# Refining a nanobody against a Brevibacillus DUF2187 protein

The target is a DUF2187 domain-containing protein from Brevibacillus, or one domain of it: MDIFYNTNFKERNGQITECEVQKFEHGVKTQSVTLKVGTICKMETSKRAESESQFREGTIEEFIRDNIGNPMWAAIRFFDTNRVMRVELITLI

The starting binder is a 119-residue nanobody (VHH): QVQLVESGGGMVQPGGSLRLSCAASGFILIEYRMSWVRRAPGKGPEWVSYISAGKGILLYADSVKGRFTISRDNAKNTLYLQMNSLKPEDTALYYCARYSEDDPNIAYWGQGTQVTVSS

Modelled complex:
């Protein structure tokens, strides 16, 4: 187990307000990032192409649970389109 | 024709180990996000571990961190969960789960394999 991630979530009134994403290397925490509703994030465009990346910026509006309740996704409103898209949290780190 | 078949469950004493396998067919495993999910008697599903598509970024629930290891063998198209230092609270039906491509939801499940930890 060389590299893995952990997430810790905080809730208020049943809604997730922040997520701490922790990176572990060889059992040791080497990185920690906190994402909150309102955080501005930068994300690589998720096409199947292997070319140089285009980046889009947006604001986290909410954290989203999957159909088993796991909150590994965020709804991000992108500045360029003013549209909300769901993205996997690990793509933001 | 997506199919997920879990195996490797059984009865084990506390402190023991088991290795679960999930044979995938109908899709290329490395291309999809995958999770192990468990369901204890009388409880809803509990996420256990996750592996991302491609490079295989790994995530674990706090309750299993340091004890469980998710991995995959791409040549065999098989997902694994190595479970060490098992506790009675790990008793559950364990499922291999495949996510949709661009949607947060799990789209496919296996039948599950039972893990029972008891003295």

The target site includes strand residues Ile3 to Thr7, Ile64, Trp73, Arg86 and Glu88, loop residues Asp66 to Ile68, Asn70, Met72 and Ile93, and helical residues Ile90 and Thr91. It mixes hydrophobic surface with charged and polar groups.

Every structure and binding outcome here is computed, and none is measured. Numbering is sequential along each chain and follows no antibody scheme. Each step applies swaps to the incumbent, the best design so far. The first incumbent, the starting nanobody, has no reliably predicted position on the target.

## 1. L59F + P104I

The predicted verdict on L59F + P104I is that it destabilizes binding. The swaps put an aromatic ring in the binder's CDR2 loop and remove a rigid proline from CDR3. Neither design docks convincingly, so contacts cannot explain the result.

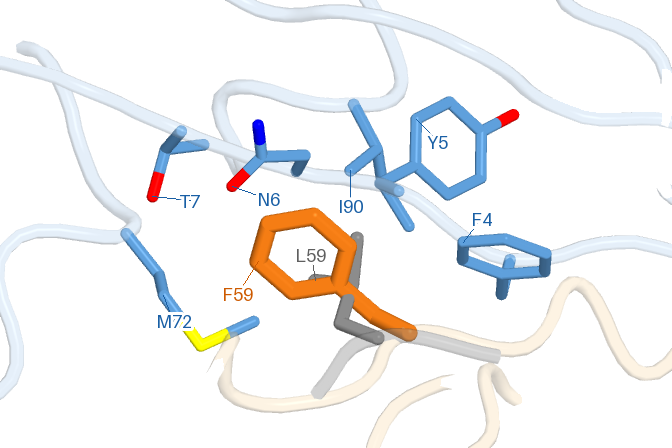
L59F is shown with the old side chain in gray, the new one in orange, and target residues including Tyr5, Asn6 and Met72 in blue. These views use one predicted model apiece and draw its polar contacts as dashes; the description keeps to bonds found in a majority of the models.

## 2. L59Y + I106N

Against the incumbent, L59Y + I106N loses on predicted affinity. Both swaps replace aliphatic side chains with more polar ones, but without a dependable complex the cause stays open.

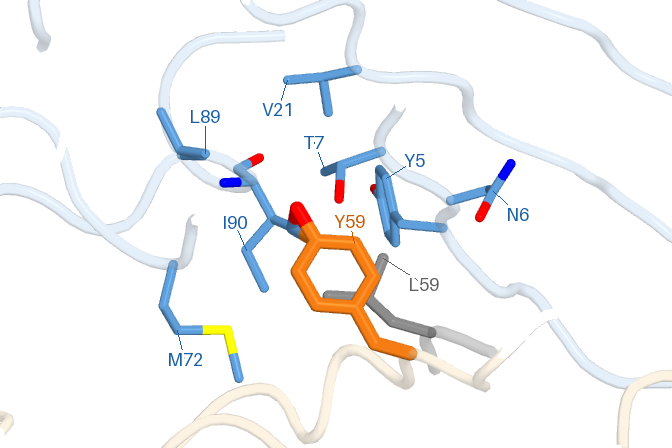
L59Y is shown with target Tyr5, Asn6, Met72 and Ile90.

## 3. I106Q

Placed in the incumbent, I106Q shifts modelled binding unfavorably. This CDR3 position may prefer a hydrophobic group to an amide, though there are no trustworthy contacts to check.

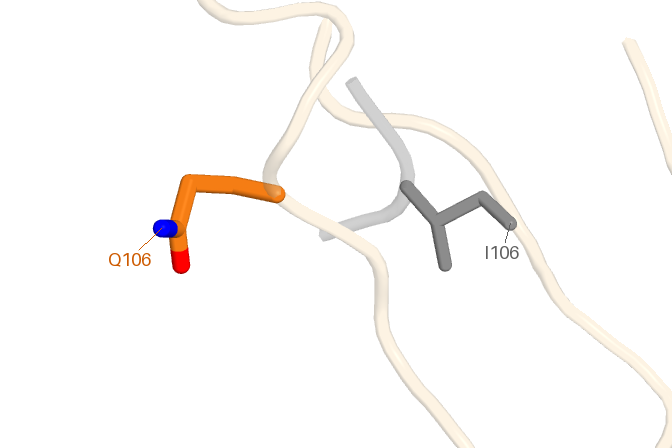
I106Q is shown with the old binder laid onto the new pose and no target residue close enough to draw.

## 4. S52Y + Y99N

The calculations indicate that S52Y + Y99N disfavors complex formation. CDR2 gains a bulky ring while CDR3 loses one. Docking remains uncertain, and the two effects cannot be separated.

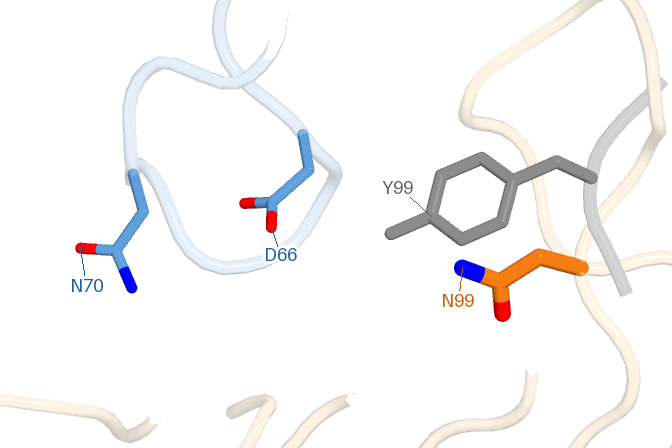
Y99N is shown with target Asp66 and Asn70.

## 5. L58V + P104E

L58V + P104E is expected to bind more weakly than the incumbent. It shortens a CDR2 side chain and adds negative charge to CDR3. No clear interface emerges to explain the loss, and the starting sequence stays.

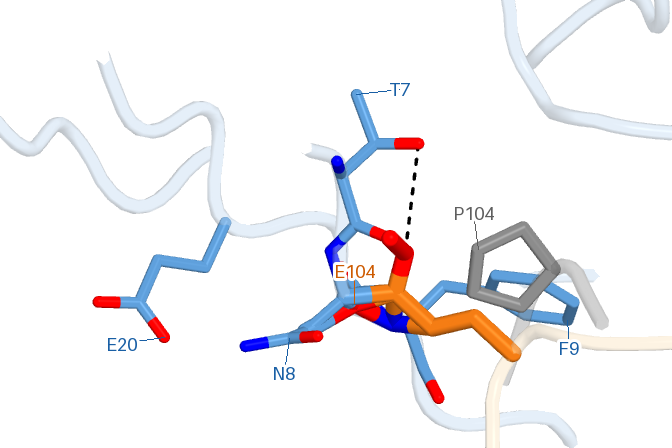
P104E is shown with target Thr7, Asn8, Phe9 and Glu20, with the old binder laid onto the new pose.

## 6. S52T + I106Y

S52T + I106Y outperforms the incumbent in predicted binding. The nanobody now takes up a definite position. Its Tyr106 rests against target Asp66 and Ile68 and forms a backbone hydrogen bond to Asn67, while its Thr52, in CDR2, only grazes target Ile90.

The tyrosine's contacts make it tempting to credit that swap, but threonine's extra methyl group could also help by shaping CDR2. This step isolates neither, and both carry forward.

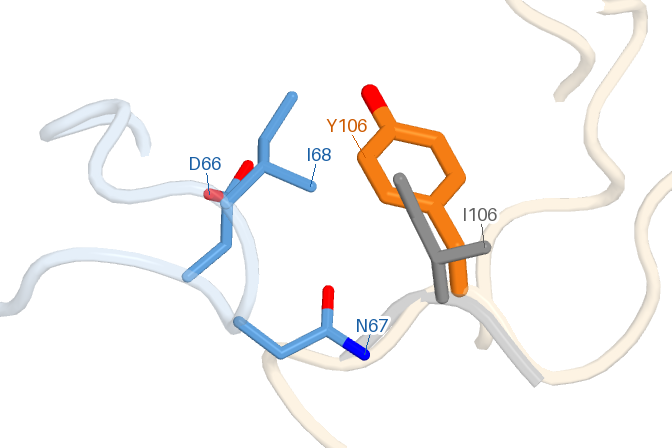
I106Y is shown with target Asp66, Asn67 and Ile68.

## 7. Y99V + E101V

For Y99V + E101V, the computed verdict is strongly destabilizing for binding. In the incumbent's CDR3, Tyr99 lies against target Asp66 and Trp73 and hydrogen-bonds to the latter, whereas binder Glu101 has no lasting contact. The variant no longer docks reliably. Valine lacks tyrosine's reach and hydroxyl, a plausible cause, although removing the glutamate may matter too.

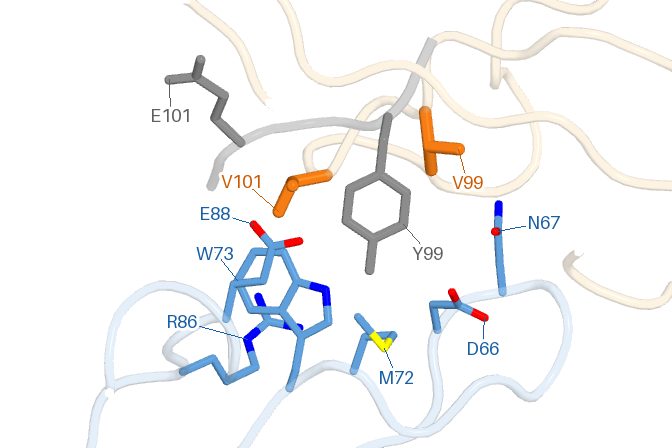
Y99V + E101V is laid onto the earlier design's pose, with target Asp66, Trp73 and Arg86.

## 8. Y50H

Y50H loses heavily to the incumbent on predicted affinity. Binder Tyr50, in CDR2, contacts target Met72 and Glu88 and hydrogen-bonds to that glutamate. With histidine, the binding mode becomes uncertain. The shorter, more polar ring probably cannot cover the methionine and reach the carboxylate at once.

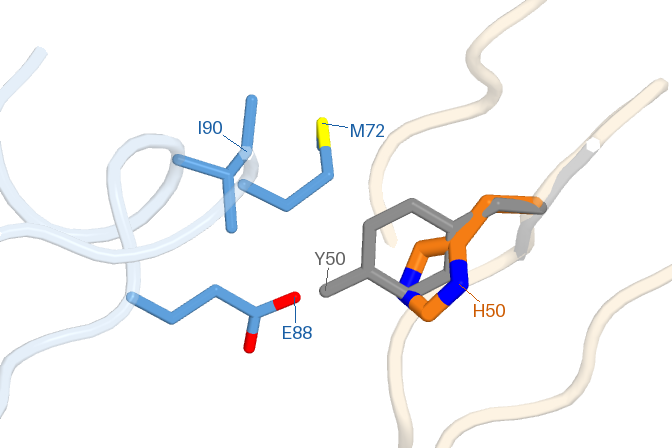
Y50H is laid onto the earlier design's pose, with target Met72, Glu88 and Ile90.

## 9. I57R + L58I

Introducing I57R + L58I shifts computed binding favorably. In CDR2, Arg57 keeps isoleucine's packing against target Tyr5 and Ile90 and adds a hydrogen bond to the Ile90 backbone. Arginine suits such a spot because its hydrocarbon stem ends in hydrogen-bond donors. Binder Ile58 keeps the backbone pairing with target Tyr5 but gives up leucine's contact with Phe4.

Elsewhere, binder Arg33 gains packing with target Trp73, and binder Leu59 with target Asn6 and Met72, while binder Tyr60, Asp62 and Asn105 lose hydrogen bonds. The benefit belongs to the pair, and both swaps join the incumbent.

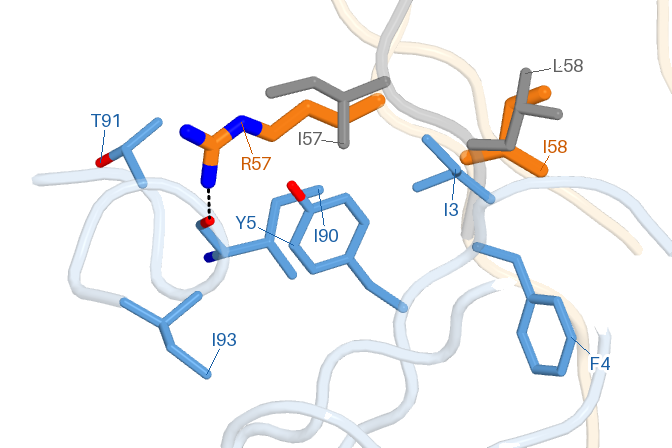
I57R + L58I is shown with target Phe4, Tyr5 and Ile90.

## 10. Y50K + Y106L

Modelling indicates that Y50K + Y106L strongly disfavors the complex. Before the swaps, binder Tyr50 covers target Met72 and Ile90 and hydrogen-bonds to Glu88, while binder Tyr106 engages target Asn67 and Ile68. Afterward, no dependable placement remains. Lysine could in principle pair with the glutamate, but it offers no ring. That reading fits step 8, though the leucine may share the blame.

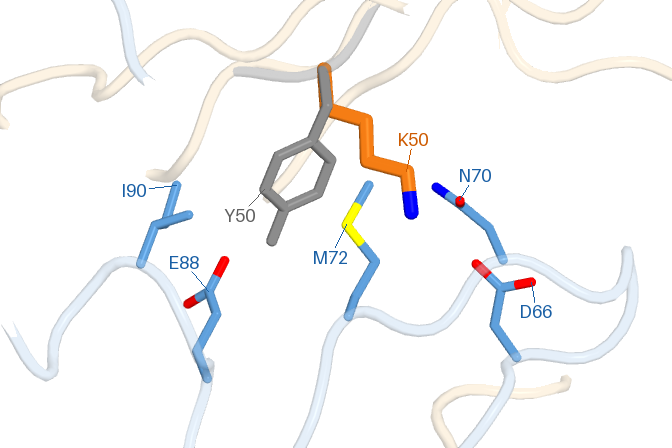
Y50K is laid onto the earlier design's pose, with target Met72, Glu88 and Ile90.

## 11. P104F

Predicted binding of P104F is weaker than the incumbent's. Binder Pro104 nestles against target Ile64, Trp73 and Arg86 and makes a backbone hydrogen bond with Asn67. Phenylalanine retains only the Trp73 and Arg86 contacts, and binder Tyr99 loses its hold on target Asp66. Proline's compact ring may keep CDR3 in a shape that also positions its neighbors.

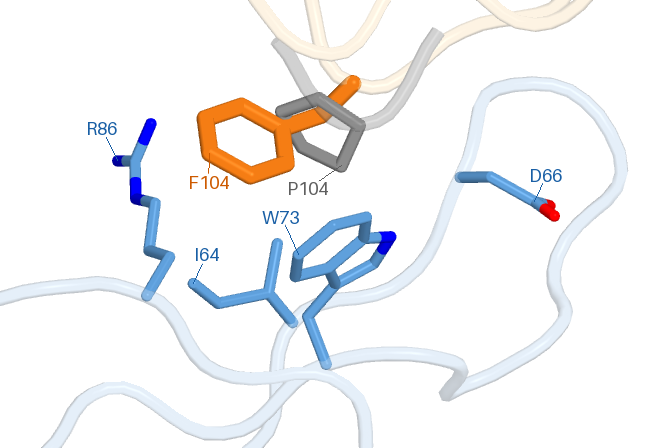
P104F is shown with target Ile64, Asp66, Trp73 and Arg86.

## 12. R57K

R57K greatly underperforms the incumbent in modelled binding. Binder Arg57 leans on target Tyr5 and Ile90 and bonds to the latter's backbone, whereas the lysine variant cannot be placed with confidence. Positive charge alone appears insufficient, and arginine's longer reach and flat tip may matter.

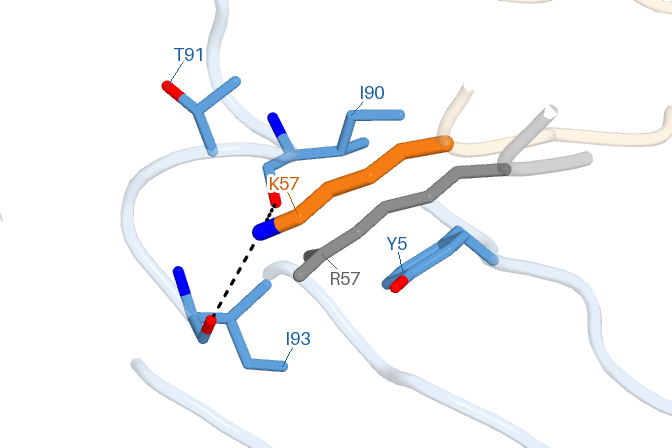
R57K is shown with target Tyr5, Ile90, Thr91 and Ile93.

## 13. R57G

The prediction for R57G is that it destabilizes binding. Glycine merely brushes target Ile3 and Tyr5, losing arginine's packing and hydrogen bond. Binder Ile58 gains a backbone bond with target Ile3, but binder Arg33 and Leu59 lose contact with target Trp73 and Asn6, respectively. Lost packing probably accounts for the decline, though the contacts do not explain why glycine fares less badly than lysine.

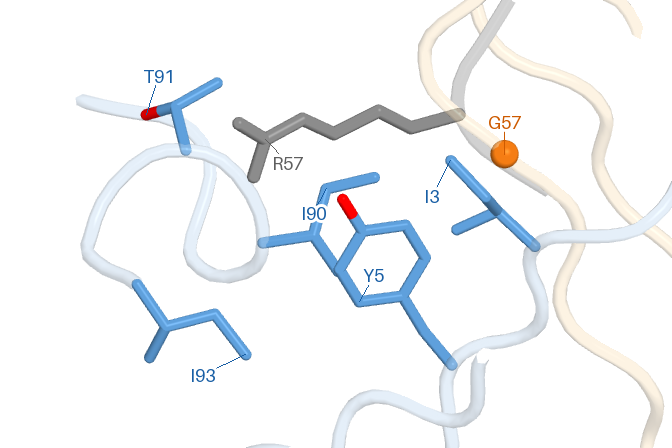
R57G is shown with target Ile3, Tyr5 and Ile90.

## 14. L59Y + D103N

Against the incumbent, L59Y + D103N loses by a wide margin on computed affinity. Binder Leu59 fits among target Tyr5, Asn6 and Met72, while binder Asp103 only skims target Arg86. The variant has no settled binding mode. A ring may crowd the leucine's niche, which would agree with steps 1 and 2, but each of these tests includes a second swap.

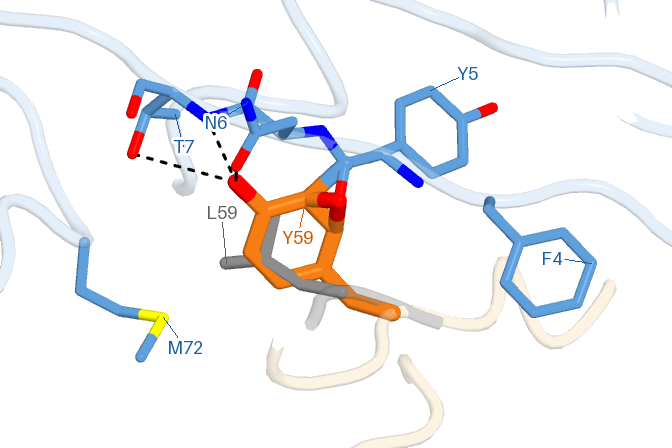
L59Y is shown with target Phe4, Tyr5, Asn6 and Met72.

## 15. Y99M + P104H

Placed in the incumbent, Y99M + P104H shifts predicted binding sharply for the worse. Binder Tyr99 both packs against and hydrogen-bonds to target Asp66 and Trp73, and binder Pro104 meets the same tryptophan. With both replaced, docking is unreliable. Losing the phenol group, the loop's rigidity or both could be responsible.

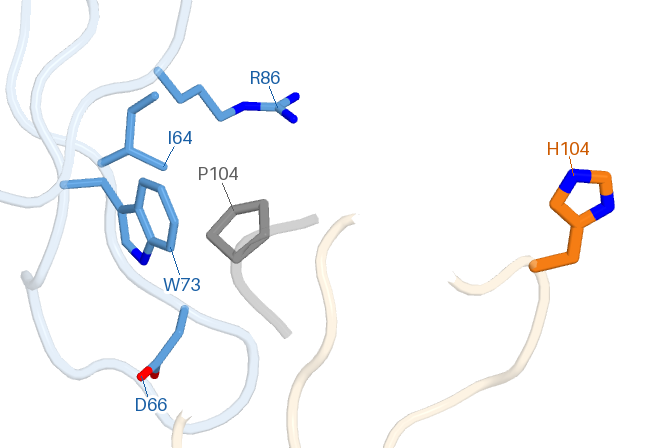
P104H is laid onto the earlier design's pose, with target Ile64, Asp66, Trp73 and Arg86.

## 16. Y106I

The calculations indicate that Y106I favors complex formation, so it carries forward. Binder Ile106 preserves the backbone bond to target Asn67 and the packing against Ile68. Binder Tyr50 now reaches target Trp73 and binder Arg57 reaches target Thr91, although binder Tyr99 loses its hydrogen bond to that tryptophan.

A smaller hydrophobic side chain may let the surfaces settle together. Because this swap restores the starting residue, the tyrosine from step 6 proves unnecessary once the CDR2 swaps are present.

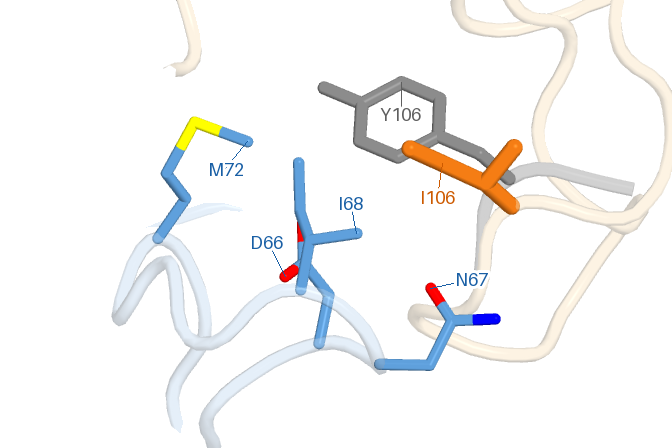
Y106I is shown with target Asp66, Asn67, Ile68 and Met72.

## The resulting design

The best design overall carries S52T + I57R + L58I: QVQLVESGGGMVQPGGSLRLSCAASGFILIEYRMSWVRRAPGKGPEWVSYITAGKGRILYADSVKGRFTISRDNAKNTLYLQMNSLKPEDTALYYCARYSEDDPNIAYWGQGTQVTVSS

Its predicted binding is far better than that of the start, though confidence in the modelled interface is only moderate.

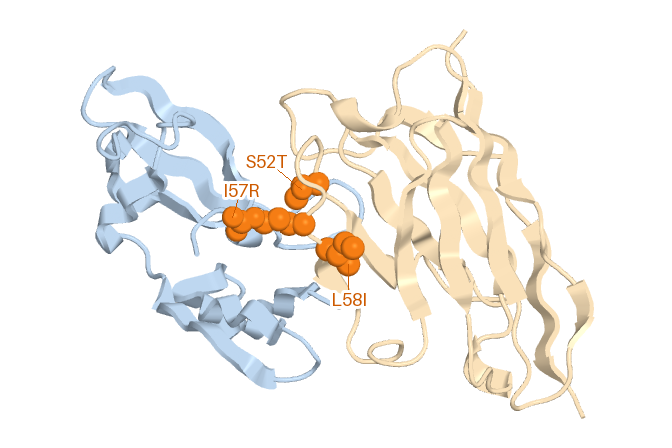
The whole final complex is shown with the target in pale blue, the binder in pale orange, and side chains that differ from the start as orange spheres.

## What this target wants from a binder

In CDR2, the predictions favor side chains that combine packing with hydrogen bonding. Binder Tyr50 spans target Met72, Trp73 and Ile90 while bonding to Glu88. Binder Arg57 lies along target Tyr5, Ile90 and Thr91 and bonds to the backbones of Ile90 and Ile93. The binder's small Thr52 and aliphatic Leu59 add packing around target Ile90, and its Ile58 pairs backbone to backbone with target Tyr5.

In CDR3, they favor tyrosine at 99 against target Asp66 and Trp73, proline at 104 against target Trp73 and Arg86, and a compact, hydrophobic isoleucine at 106 against target Ile68.

Untested positions also form part of the modelled interface. Binder Arg33 makes a salt bridge with target Glu88, and framework residues Val37, Pro45 and Trp109 surround target Ile68.

The predictions argue directly against histidine at binder position 50, lysine or glycine at 57, phenylalanine at 104 and, in the starting sequence, glutamine at 106. On the less certain evidence of paired swaps, they also disfavor aromatic rings at 59 and replacing Tyr99.